# A VHH on the C-terminal helix of an anti-anti-sigma factor

The target was an anti-anti-sigma factor from Bacillaceae, a member of a protein family that helps control bacterial sigma factors by switching partners. The sequence may be one domain of a longer protein. The binder was a nanobody (VHH) of 121 residues.

Target: MSIKMSDEQIGVNHTTVFVEGELDIFTIETLIEKIDRLSVTRCNVNLDGVTFIDSSGIGLLIRKVMDWKEEGRILTISDMQPVVYEVMEEMGAFIILEEVYSQ

Starting binder: QVQLQESGGGVVGPGGSLRLACAFSGRTSILKAVAWFRQTPGEERDFVAAIELSGGSTSYGDFVEGRFTITRDNAKNTVNLQMNFLKPEDTADYYCAAGAKVRPLIIAAYWGQGTQVTVSS

A model of the two together, with the target as the first chain:
């Protein structure tokens, strides 16, 4: 299993990463490594191309959001297919993300 | 399943007004916010306005400059966008979107088909 990624520079310190495929324990590290190699202070992860996500993918992505916040950087998540949205809602992911961003 | 249906688009002269509506139905209990976006061919979509479904809190894109008002009709599962003082630059396809409330915008998962707004001189 693999994912495909591309990025688009929005501004000098702002990038969007587009992800396609399935985000799970086997693929999430590829996304994390891409994010870790960025030097920007702000990154948005667009999940519109993601067809499946599991609890491992969600948990590790949320941890990266928290890590960036501790570093004074901003990692956001946008757009997702209904099937991914429903898994994230069931896992309480949006409640956690809103709490992280509100501090 | 969640369904979104836009209506109210059309052609209007500069300075005119239009009222867009977004009706949402189906499994709406998972929705926390509704928003409007707009897009012209070849450009990225722009955020127009959002409303939280439980608290009614609203937000607007900078280009709105007080000209648009987003409201919810609780009785009808409908969100409306009142657009006043329309300019040619407001010409676009307008999309209703729904999903989670996460600052500063929403995480959109459900989209309508779009309704065209044309402001012609």
């Amino acid at each position: 299993m693999s994912i495909k990624m591309s990025d688009e520079q929005i501004g000098v310190n702002h990038t969007t990463v587009f992800v396609e495929g399935e985000l799970d324990i086997f693929t999430i590290e590829t996304l994390i490594e891409k994010i870790d190699r960025l030097s920007v202070t702000r990154c948005n992860v667009n999940l519109d191309g993601v067809t499946f996500i599991d609890s491992s993918g969600i948990g590790l992505l949320i941890r990266k959001v928290m890590d960036w916040k501790e570093e004074g950087r901003i990692l956001t998540i946008s757009d997702m297919q209904p099937v991914v949205y429903e898994v994230m809602e069931e896992m309480g992911a949006f409640i956690i993300l809103e709490e992280v961003y509100s501090q | 399943q969640v369904q979104l249906q836009e209506s109210g688009g059309g052609v209007v002269g500069p300075g005119g007004s239009l009222r867009l509506a977004c009706a949402f139905s189906g499994r709406t209990s998972i929705l926390k916010a509704v928003a409007w976006f707009r897009q012209t061919p070849g450009e990225e979509r722009d955020f127009v306005a959002a409303i939280e479904l439980s608290g009614g809190s609203t937000s607007y894109g900078d280009f709105v400059e007080g000209r648009f008002t987003i409201t919810r009709d609780n009785a009808k599962n409908t969100v409306n966008l009142q657009m006043n003082f329309l300019k040619p630059e407001d010409t676009a396809d307008y999309y209703c979107a729904a999903g989670a409330k996460v600052r500063p915008l929403i995480i959109a998962a459900y989209w309508g088909q779009g309704t065209q707004v044309t402001v012609s001189s």

Residues are numbered sequentially along each chain shown. Structures and outcomes alike were computed, not measured: each shift in binding reflects how favorably a structure prediction model rated that variant's interface.

## The site

The target surface centered on a helical stretch running from Pro82 to Tyr101. It offered two aromatic rings, Tyr85 and Phe94, with Leu97 and Tyr101 further along, and a row of acids: Glu86, Glu89, Glu90 and Glu98. Beside the helices lay a strand, Ile74 to Ser78, and a short loop, Asp79 and Met80.

In the starting model, the binder's CDR3 did most of the work. Gly99 and Ala100 made backbone hydrogen bonds to target Tyr85, Val102 and Ile107 packed on greasy side chains, and Tyr110 covered Pro82 and Tyr85. From CDR1, Ile30 sat on Tyr85 and Glu89, while Arg27 paired with Glu86.

## CDR1 and the two ends of CDR3

The first variant combined two substitutions, Ile30 to Tyr and Tyr110 to Ser. Ile30 made a backbone hydrogen bond to target Tyr85 and packed on Tyr85 and Glu89. Tyr110 packed on Pro82 and Tyr85 and hydrogen-bonded to Glu86. What the pair produced, where the target is concerned, was much weaker predicted binding, so the baseline stood. The model did not settle on a trustworthy placement, so no new contacts can be read. One plausible reason is that serine is too small to replace an aromatic ring, but the two changes were not separated.

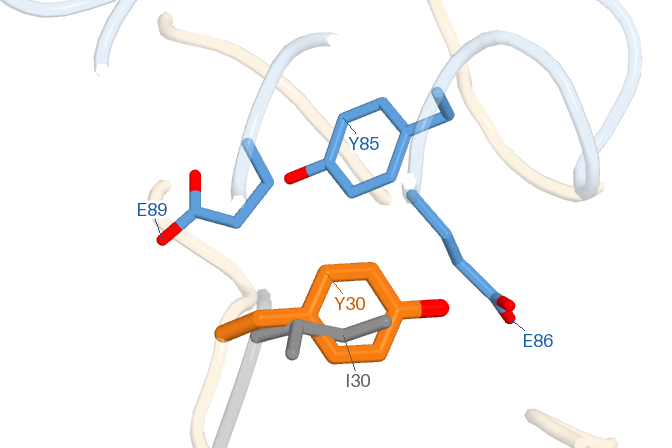
Ile30 to Tyr laid onto the earlier design's pose, with the old side chain gray, the new one orange, and target Tyr85, Glu86 and Glu89 blue. Each close-up shows one of several predicted models, with close polar atoms joined by dashes; the text counts only contacts that most of the models share.

The next variant carried Arg103 to Phe and Ala108 to Pro. Arg103 formed a salt bridge with target Glu98, packed on it and made a backbone hydrogen bond to it. Ala108 shared a backbone-to-backbone hydrogen bond with Met80. The log entry would read: binder likely on par with the baseline, which was kept. Phe103 retained only the backbone bond to Glu98, and Pro108 lost its bond, leaving slight contact with Asp79 and Met80. Leu105 now packed on Thr76 and Ile107 on Ser78, which may have offset the losses.

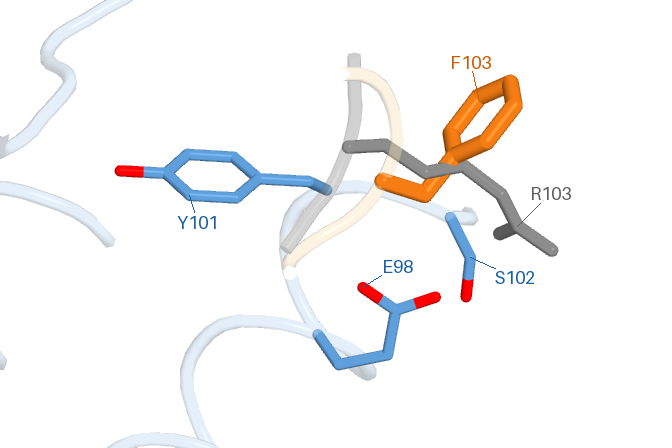
Arg103 to Phe, with target Glu98, Tyr101 and Ser102.

Then came Gly99 to Ser with Ala108 to Val. Gly99 touched the target through its backbone hydrogen bond to Tyr85, and Ala108 through its backbone bond to Met80. If I had to sum up this pair in a word, it would be worse, and by a wide predicted margin. The baseline did not change. The modelled pose was too uncertain to interpret. Both new side chains were bulkier than the old, so crowding against the target is a reasonable inference, though not one that can be pinned on either position.

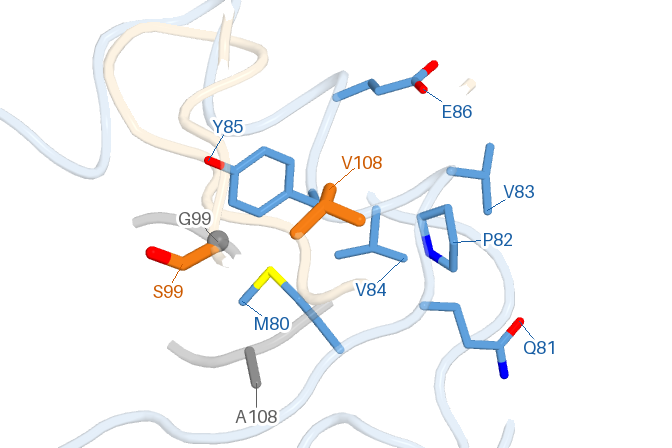
Ala108 to Val and Gly99 to Ser laid onto the earlier design's pose, with target residues Met80 to Glu86.

## The tip of CDR3 and its flanks

Another variant joined Lys101 to Asn and Arg103 to Lys. Lys101 only grazed target Glu98, whereas Arg103 held that same acid by salt bridge, packing and backbone hydrogen bond. Once both were introduced, the binder became, by prediction, neither tighter nor weaker. The baseline remained. Neither new residue kept a steady contact, while Leu105 gained packing on Thr76. The Glu98 salt bridge was perhaps worth little in this pose, as the Phe103 variant had also hinted.

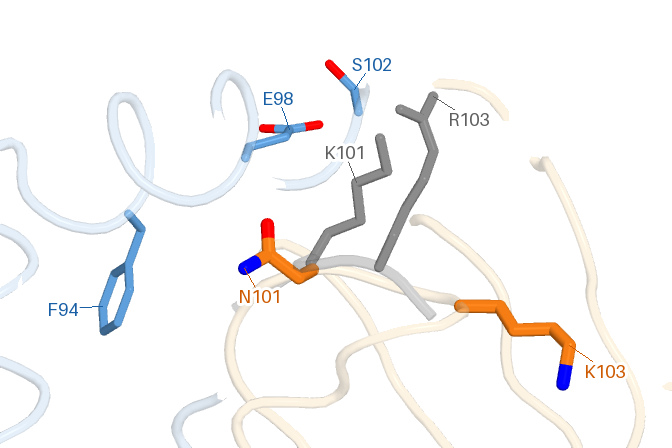
Arg103 to Lys and Lys101 to Asn, with target Phe94, Glu98 and Ser102.

Gly99 to Trp was paired with Lys101 to Arg. Gly99 still supplied its backbone hydrogen bond to target Tyr85, and Lys101 its slight touch on Glu98. What these substitutions produced, where the target is concerned, was much weaker predicted binding, and the baseline was retained. No reliable placement emerged. Tryptophan is the largest side chain and glycine has none, so lack of room at position 99 is a likely explanation, with the change at 101 as a confounder.

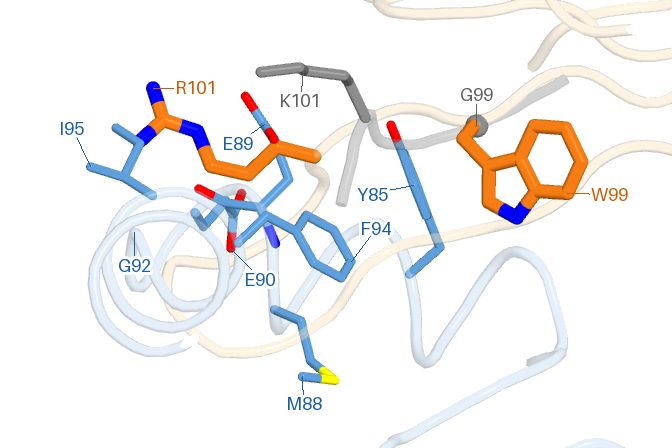
Gly99 to Trp and Lys101 to Arg laid onto the earlier design's pose, with target Tyr85, Met88, Glu89, Glu90, Gly92, Phe94 and Ile95.

Next were Ala108 to Ser and Tyr110 to Lys. Ala108 paired with the backbone of target Met80. Tyr110 lay on Pro82 and Tyr85 with a hydrogen bond to Glu86. The log entry would read: binder likely much looser than the baseline, which carried on unchanged. The contacts could not be modelled with confidence. Lysine has charge but no ring, so the lost aromatic surface may have mattered more than any attraction to nearby Glu86.

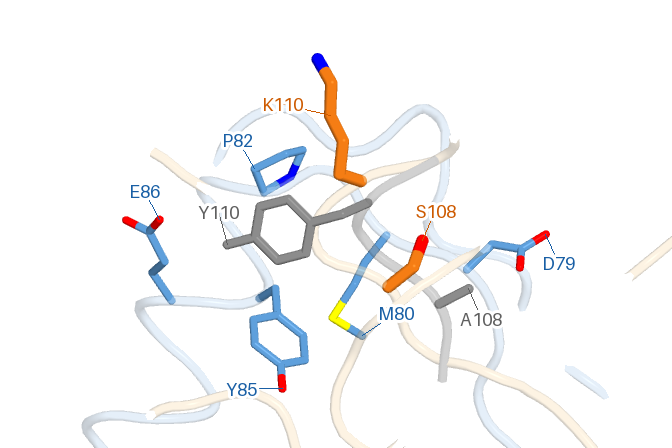
Tyr110 to Lys and Ala108 to Ser laid onto the earlier design's pose, with target Asp79, Met80, Pro82, Tyr85 and Glu86.

Lys101 to Tyr and Ala109 to Ile were then tried together. Lys101 brushed target Glu98, and Ala109 rested its small methyl group on Tyr85. If I had to sum up this variant in a word, it would be worse, again by a large predicted margin. The baseline held. The model gave no dependable view of the new contacts. Isoleucine is considerably larger than alanine and may have been too big for a place so close to Tyr85, but Tyr101 could have contributed.

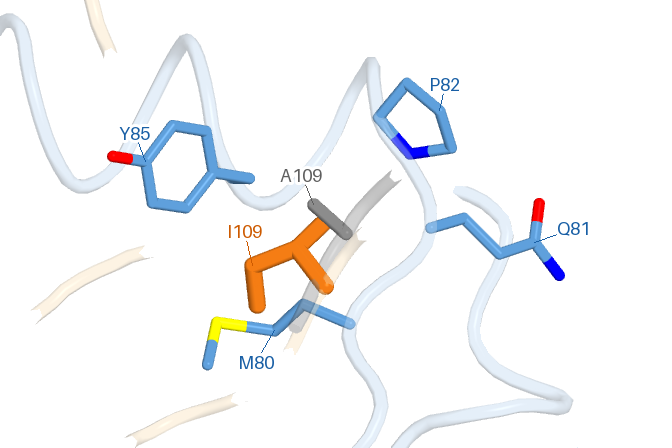
Ala109 to Ile, with target Met80, Gln81, Pro82 and Tyr85.

A further variant combined Arg27 to Ser with Ala100 to Gly. Arg27 formed a salt bridge with target Glu86. Ala100 packed on Tyr85 and Phe94 and made a backbone hydrogen bond to Tyr85. Once both were introduced, the binder became, by prediction, a much weaker one, and the baseline was left in place. The resulting interface was not modelled reliably. One change removed a positive charge and the other a methyl group between two aromatic rings; either loss could have hurt, and this variant cannot tell them apart.

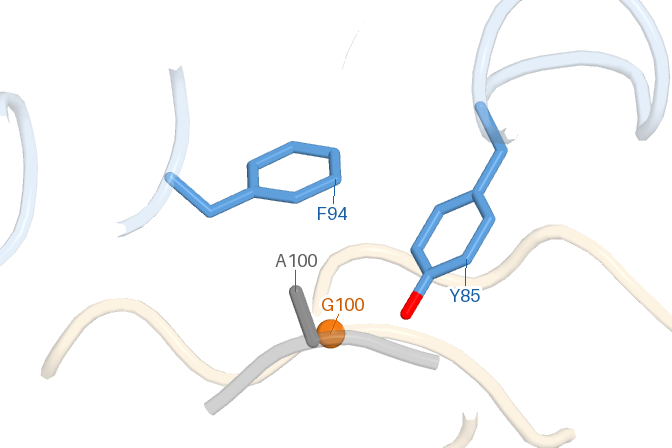
Ala100 to Gly, with target Tyr85 and Phe94.

Gly99 to Met was combined with Tyr110 to Asp. As before, Gly99 bonded to target Tyr85 through its backbone, and Tyr110 covered Pro82 and Tyr85 while reaching Glu86. What this pair produced, where the target is concerned, was much weaker predicted binding. The baseline stayed put. There was no trustworthy pose to examine. Aspartate would replace a ring with a negative charge near an acid, a probable source of repulsion, though the added bulk at 99 may also have counted.

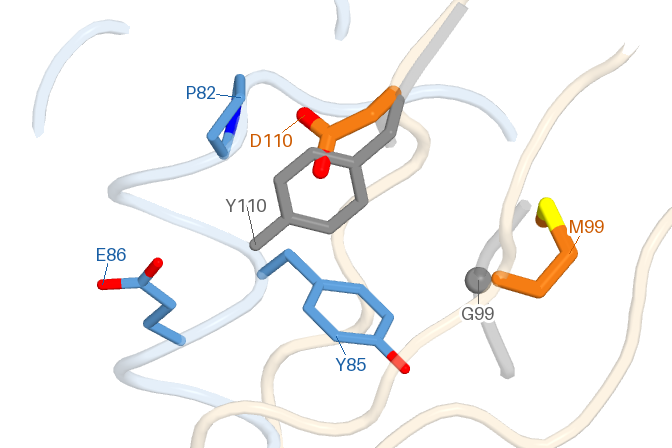
Tyr110 to Asp and Gly99 to Met laid onto the earlier design's pose, with target Pro82, Tyr85 and Glu86.

## The strand-facing side of CDR3

The following variant carried Lys101 to Leu and Leu105 to Asn. Lys101 barely reached target Glu98, and Leu105 had no steady contact. The log entry would read: binder likely tighter than the baseline. Both substitutions were carried forward as the new baseline. Leu101 still only grazed Glu98, but Asn105 hydrogen-bonded to Asn44 and Thr76, while Ala100 lost its backbone bond to Tyr85. The polar amide probably suited this polar patch better than leucine, although the two changes arrived together.

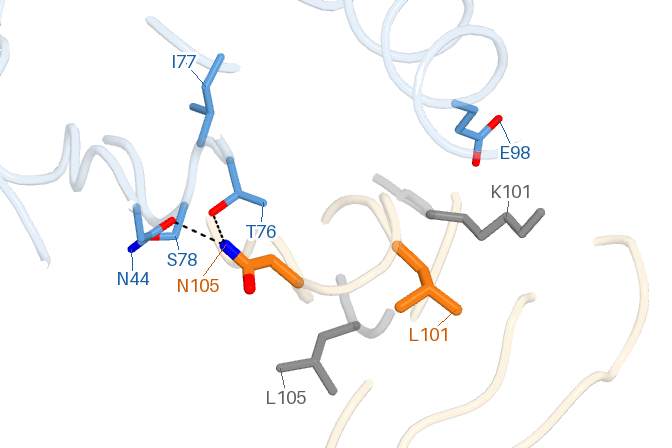
Leu105 to Asn and Lys101 to Leu, with target Asn44, Thr76, Ile77, Ser78 and Glu98.

From this baseline, Leu101 to Pro was tried with Asn105 to Tyr. Leu101 had its slight contact with target Glu98, and Asn105 its hydrogen bonds to Asn44 and Thr76. If I had to sum up the result in a word, it would be neutral, as predicted. The baseline was kept. Tyr105 made no steady contact, whereas Pro101 packed on Glu98. That new packing may have compensated for the lost hydrogen bonds, which therefore cannot be called indispensable.

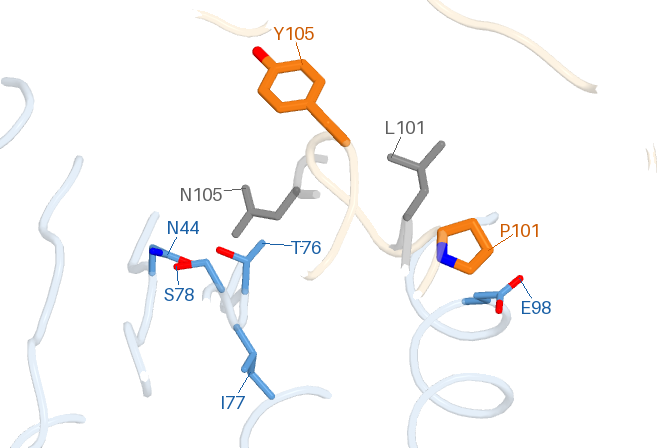
Asn105 to Tyr and Leu101 to Pro, with target Asn44, Thr76, Ile77, Ser78 and Glu98.

Leu101 to Lys came next, alongside Pro104 to Gly. Leu101 was still at the edge of target Glu98, and Pro104 packed on Thr76. Once the pair was introduced, the binder became, by prediction, neither tighter nor weaker, and the baseline did not move. Lys101 again just touched Glu98, and Gly104 lost its contact. Asn105 also lost its bond to Thr76, but Arg103 now packed on Ile74 and Tyr101. This new packing may have balanced the losses.

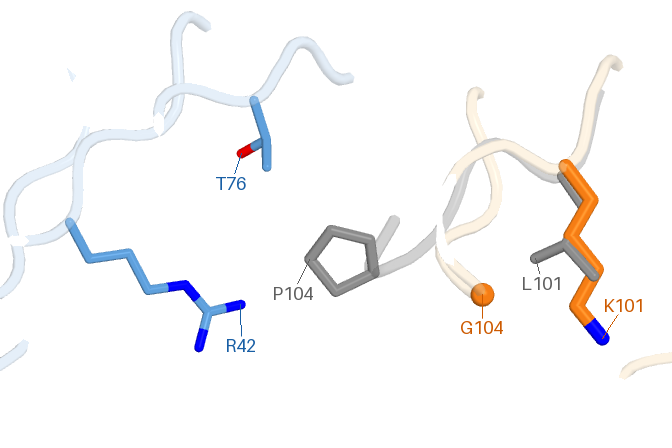
Pro104 to Gly and Leu101 to Lys, with target Arg42 and Thr76.

## Back to CDR1, with both ends of CDR3

Leu31 to Trp was joined to Tyr110 to Arg. Leu31 lightly touched target Tyr85, while Tyr110 held Pro82, Tyr85 and Glu86. What these two produced, where the target is concerned, was weaker predicted binding, so the baseline persisted. The whole pose shifted. Trp31 packed on Tyr85 and Arg110 formed a salt bridge with Asp48, but Val102 lost its packing on Phe94. The new charge pair apparently did not repay the loss of Tyr110's ring contacts, with the shift and Trp31 clouding the picture.

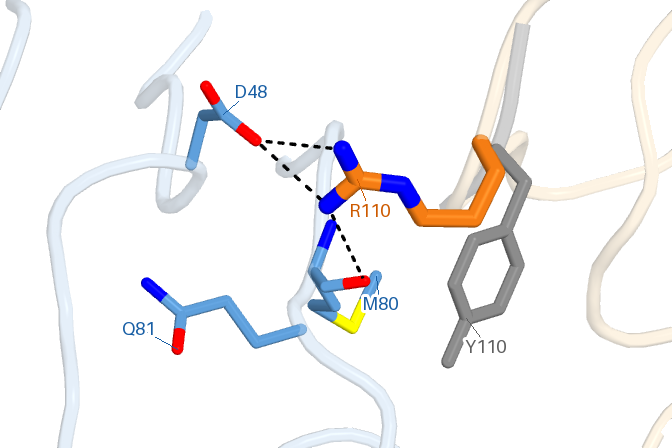
Tyr110 to Arg, with the old binder laid onto the new pose and target Asp48, Met80 and Gln81.

Arg27 to Lys and Arg103 to Lys formed the next variant. In this baseline Arg27 made only light contact with target Glu86, and Arg103 with Tyr101. The log entry would read: binder likely on par with the baseline, which was retained. Lys27 had no steady contact, and Lys103 touched Tyr101 as lightly as before. Both substitutions preserved positive charge at places with little contact to lose, which probably explains the small effect.

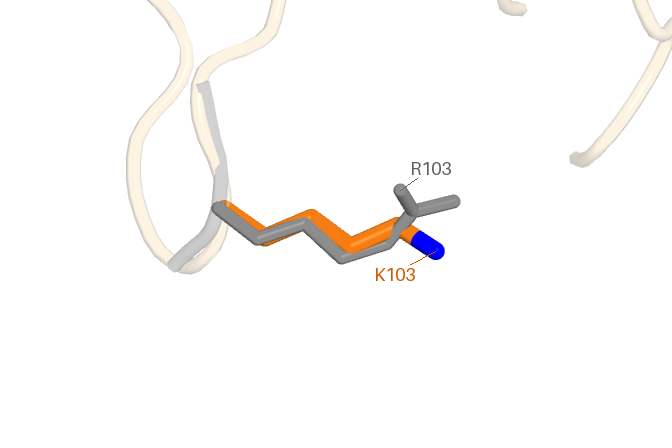
Arg103 to Lys, with no target residue close enough to be drawn.

Pro104 to Val was then paired with Ile107 to Leu. Pro104 packed on target Thr76, and Ile107 sat on Met80 and Phe94. If I had to sum up this variant in a word, it would be worse, by prediction. The baseline survived. Val104 lost steady contact, yet Leu107 kept both partners and added Ile77. Arg103 gained packing on Tyr101, while Val102 lost Phe94. These mixed contacts do not clearly explain the decline.

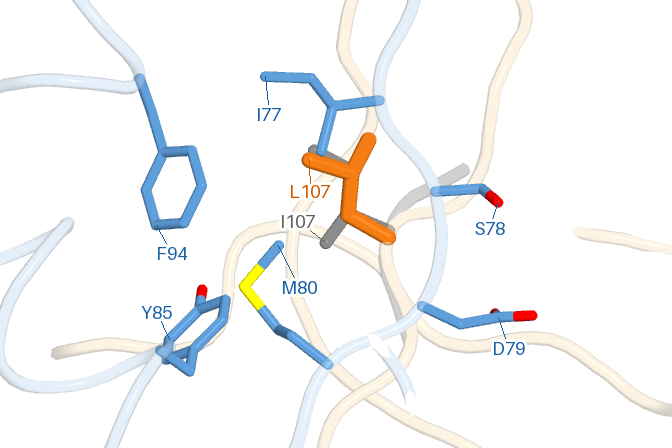
Ile107 to Leu, with target Ile77, Ser78, Asp79, Met80, Tyr85 and Phe94.

The same two positions changed again, as Pro104 to Tyr and Ile107 to Gly. Pro104 packed on target Thr76; Ile107 filled the space by Met80 and Phe94. Once these were introduced, the binder became, by prediction, a weaker one, and the baseline was unchanged. Tyr104 packed on Tyr101, but Gly107 made only faint contacts and Val102 lost both Phe94 and Leu97. Removing the greasy side chain at 107 probably cost more than the new aromatic contact returned.

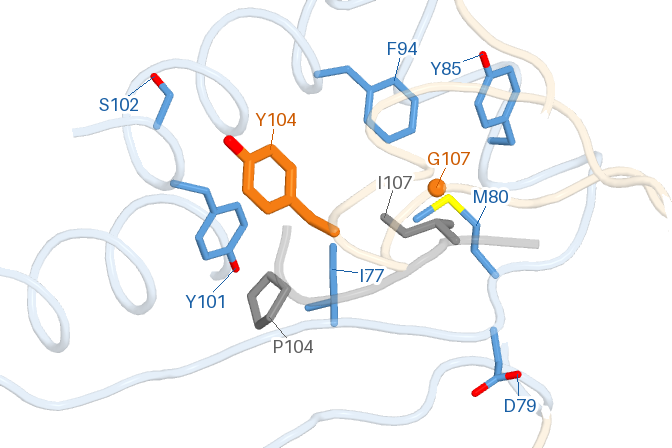
Ile107 to Gly and Pro104 to Tyr, with target Ile77, Asp79, Met80, Tyr85, Phe94, Tyr101 and Ser102.

Next, Ile30 to Pro was combined with Tyr110 to His. Ile30 had its backbone hydrogen bond to target Tyr85 and its packing on Tyr85 and Glu89, and Tyr110 its broad contact with Pro82, Tyr85 and Glu86. What the pair produced, where the target is concerned, was weaker predicted binding. The baseline remained in force. Pro30 still packed well but lost its backbone bond, and His110 kept only Pro82. Histidine's smaller ring may not have covered enough surface, though the change at 30 could share the blame.

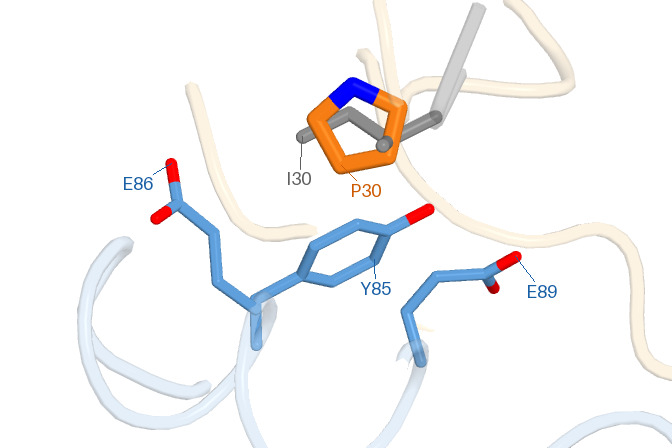
Ile30 to Pro, with target Tyr85, Glu86 and Glu89.

Lys32 to Arg and Arg103 to Gly were tried together. Lys32 lightly touched target Tyr85 and Glu89, and Arg103 lightly touched Tyr101. The log entry would read: binder likely tighter than the baseline. This pair was adopted as the new baseline. Arg32 formed a salt bridge with Glu89 and packed on Phe94, while Gly103 still just met Tyr101. Arginine's broad, charged end group suits an acid beside an aromatic ring, a likely reason for the gain, but the effect of Gly103 was not isolated.

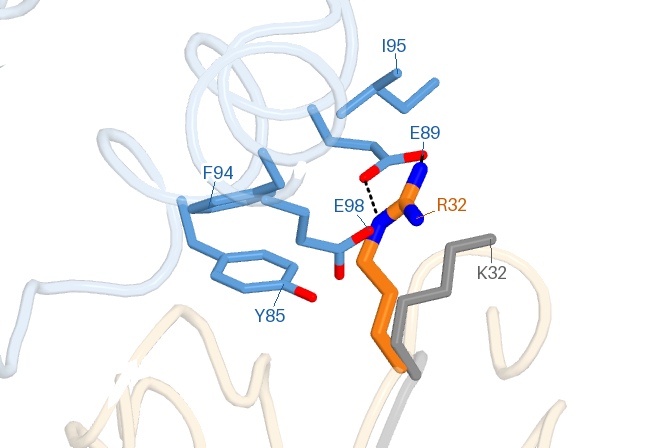
Lys32 to Arg, with target Tyr85, Glu89, Phe94, Ile95 and Glu98.

The last variant held Leu31 to Ile and Ala108 to Thr. Leu31 made slight contact with target Tyr85, and Ala108 kept its backbone pairing with Met80. If I had to sum up these substitutions in a word, it would be better, as predicted, and both were carried forward. Ile31 touched Tyr85 no more than before. Thr108 preserved the Met80 pairing and added a hydrogen bond to Asp79. Asn105 exchanged Thr76 for hydrogen bonds to Tyr101 and the backbone of Ile77, and Pro104 gained packing on Tyr101. Threonine's hydroxyl, absent in alanine, probably helped.

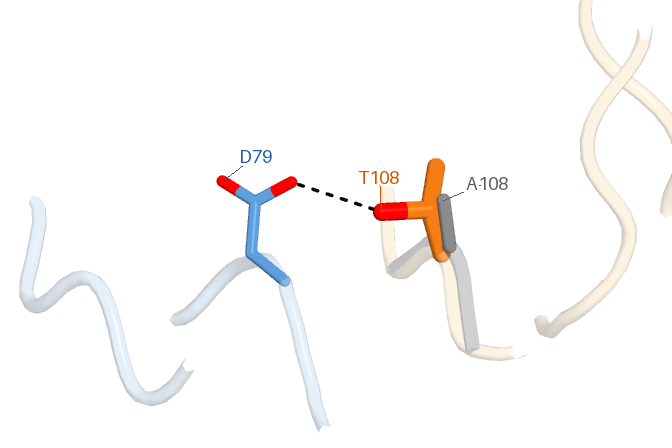
Ala108 to Thr, with target Asp79.

## The finished interface

This last variant was the best overall, and its predicted binding was far better than that of the starting binder. It carried Leu31 to Ile, Lys32 to Arg, Lys101 to Leu, Arg103 to Gly, Leu105 to Asn and Ala108 to Thr.

Final binder: QVQLQESGGGVVGPGGSLRLACAFSGRTSIIRAVAWFRQTPGEERDFVAAIELSGGSTSYGDFVEGRFTITRDNAKNTVNLQMNFLKPEDTADYYCAAGALVGPNIITAYWGQGTQVTVSS

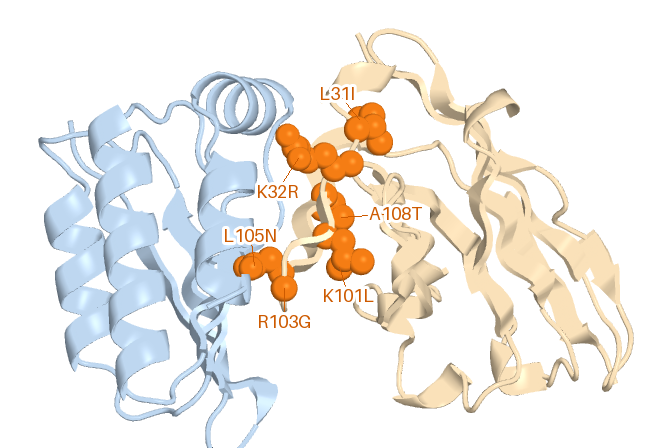
The whole final complex, with the target pale blue, the binder pale orange, and the side chains that differ from the start as orange spheres.

## What this target wants from a binder

The predictions favored a compact CDR3 lying against target Tyr85 and Phe94. They favored glycine at 99: Ser, Trp and Met each came with a large predicted loss, always beside a second change. Small residues at 100 and 109 also looked sensible, on the thinner evidence of one paired variant each.

Tyrosine was favored at 110, where it met Pro82, Tyr85 and Glu86. Ser, Lys, Asp, Arg and His all appeared in weaker predicted variants, though never alone. Isoleucine served well at 107 against Met80 and Phe94, and at 30 against Tyr85 and Glu89; their replacements also fell in weaker pairs.

Around this greasy core, polar groups had specific places. Arginine at 32 suited Glu89 and Phe94, and in the final model it also paired with Glu98. Threonine at 108 reached Asp79; Ser and Val there accompanied large losses, while Pro was neutral in its pair. Asparagine at 105 suited the strand edge, but Tyr was tolerated alongside Pro101.

Positions 101 and 103 were more forgiving, so a salt bridge from 103 to Glu98 did not seem essential. At 104, proline packed usefully, yet glycine was neutral in its pair. The predictions advise against bulk at 99 and against giving up the ring at 110, with the caution that paired substitutions leave individual effects uncertain.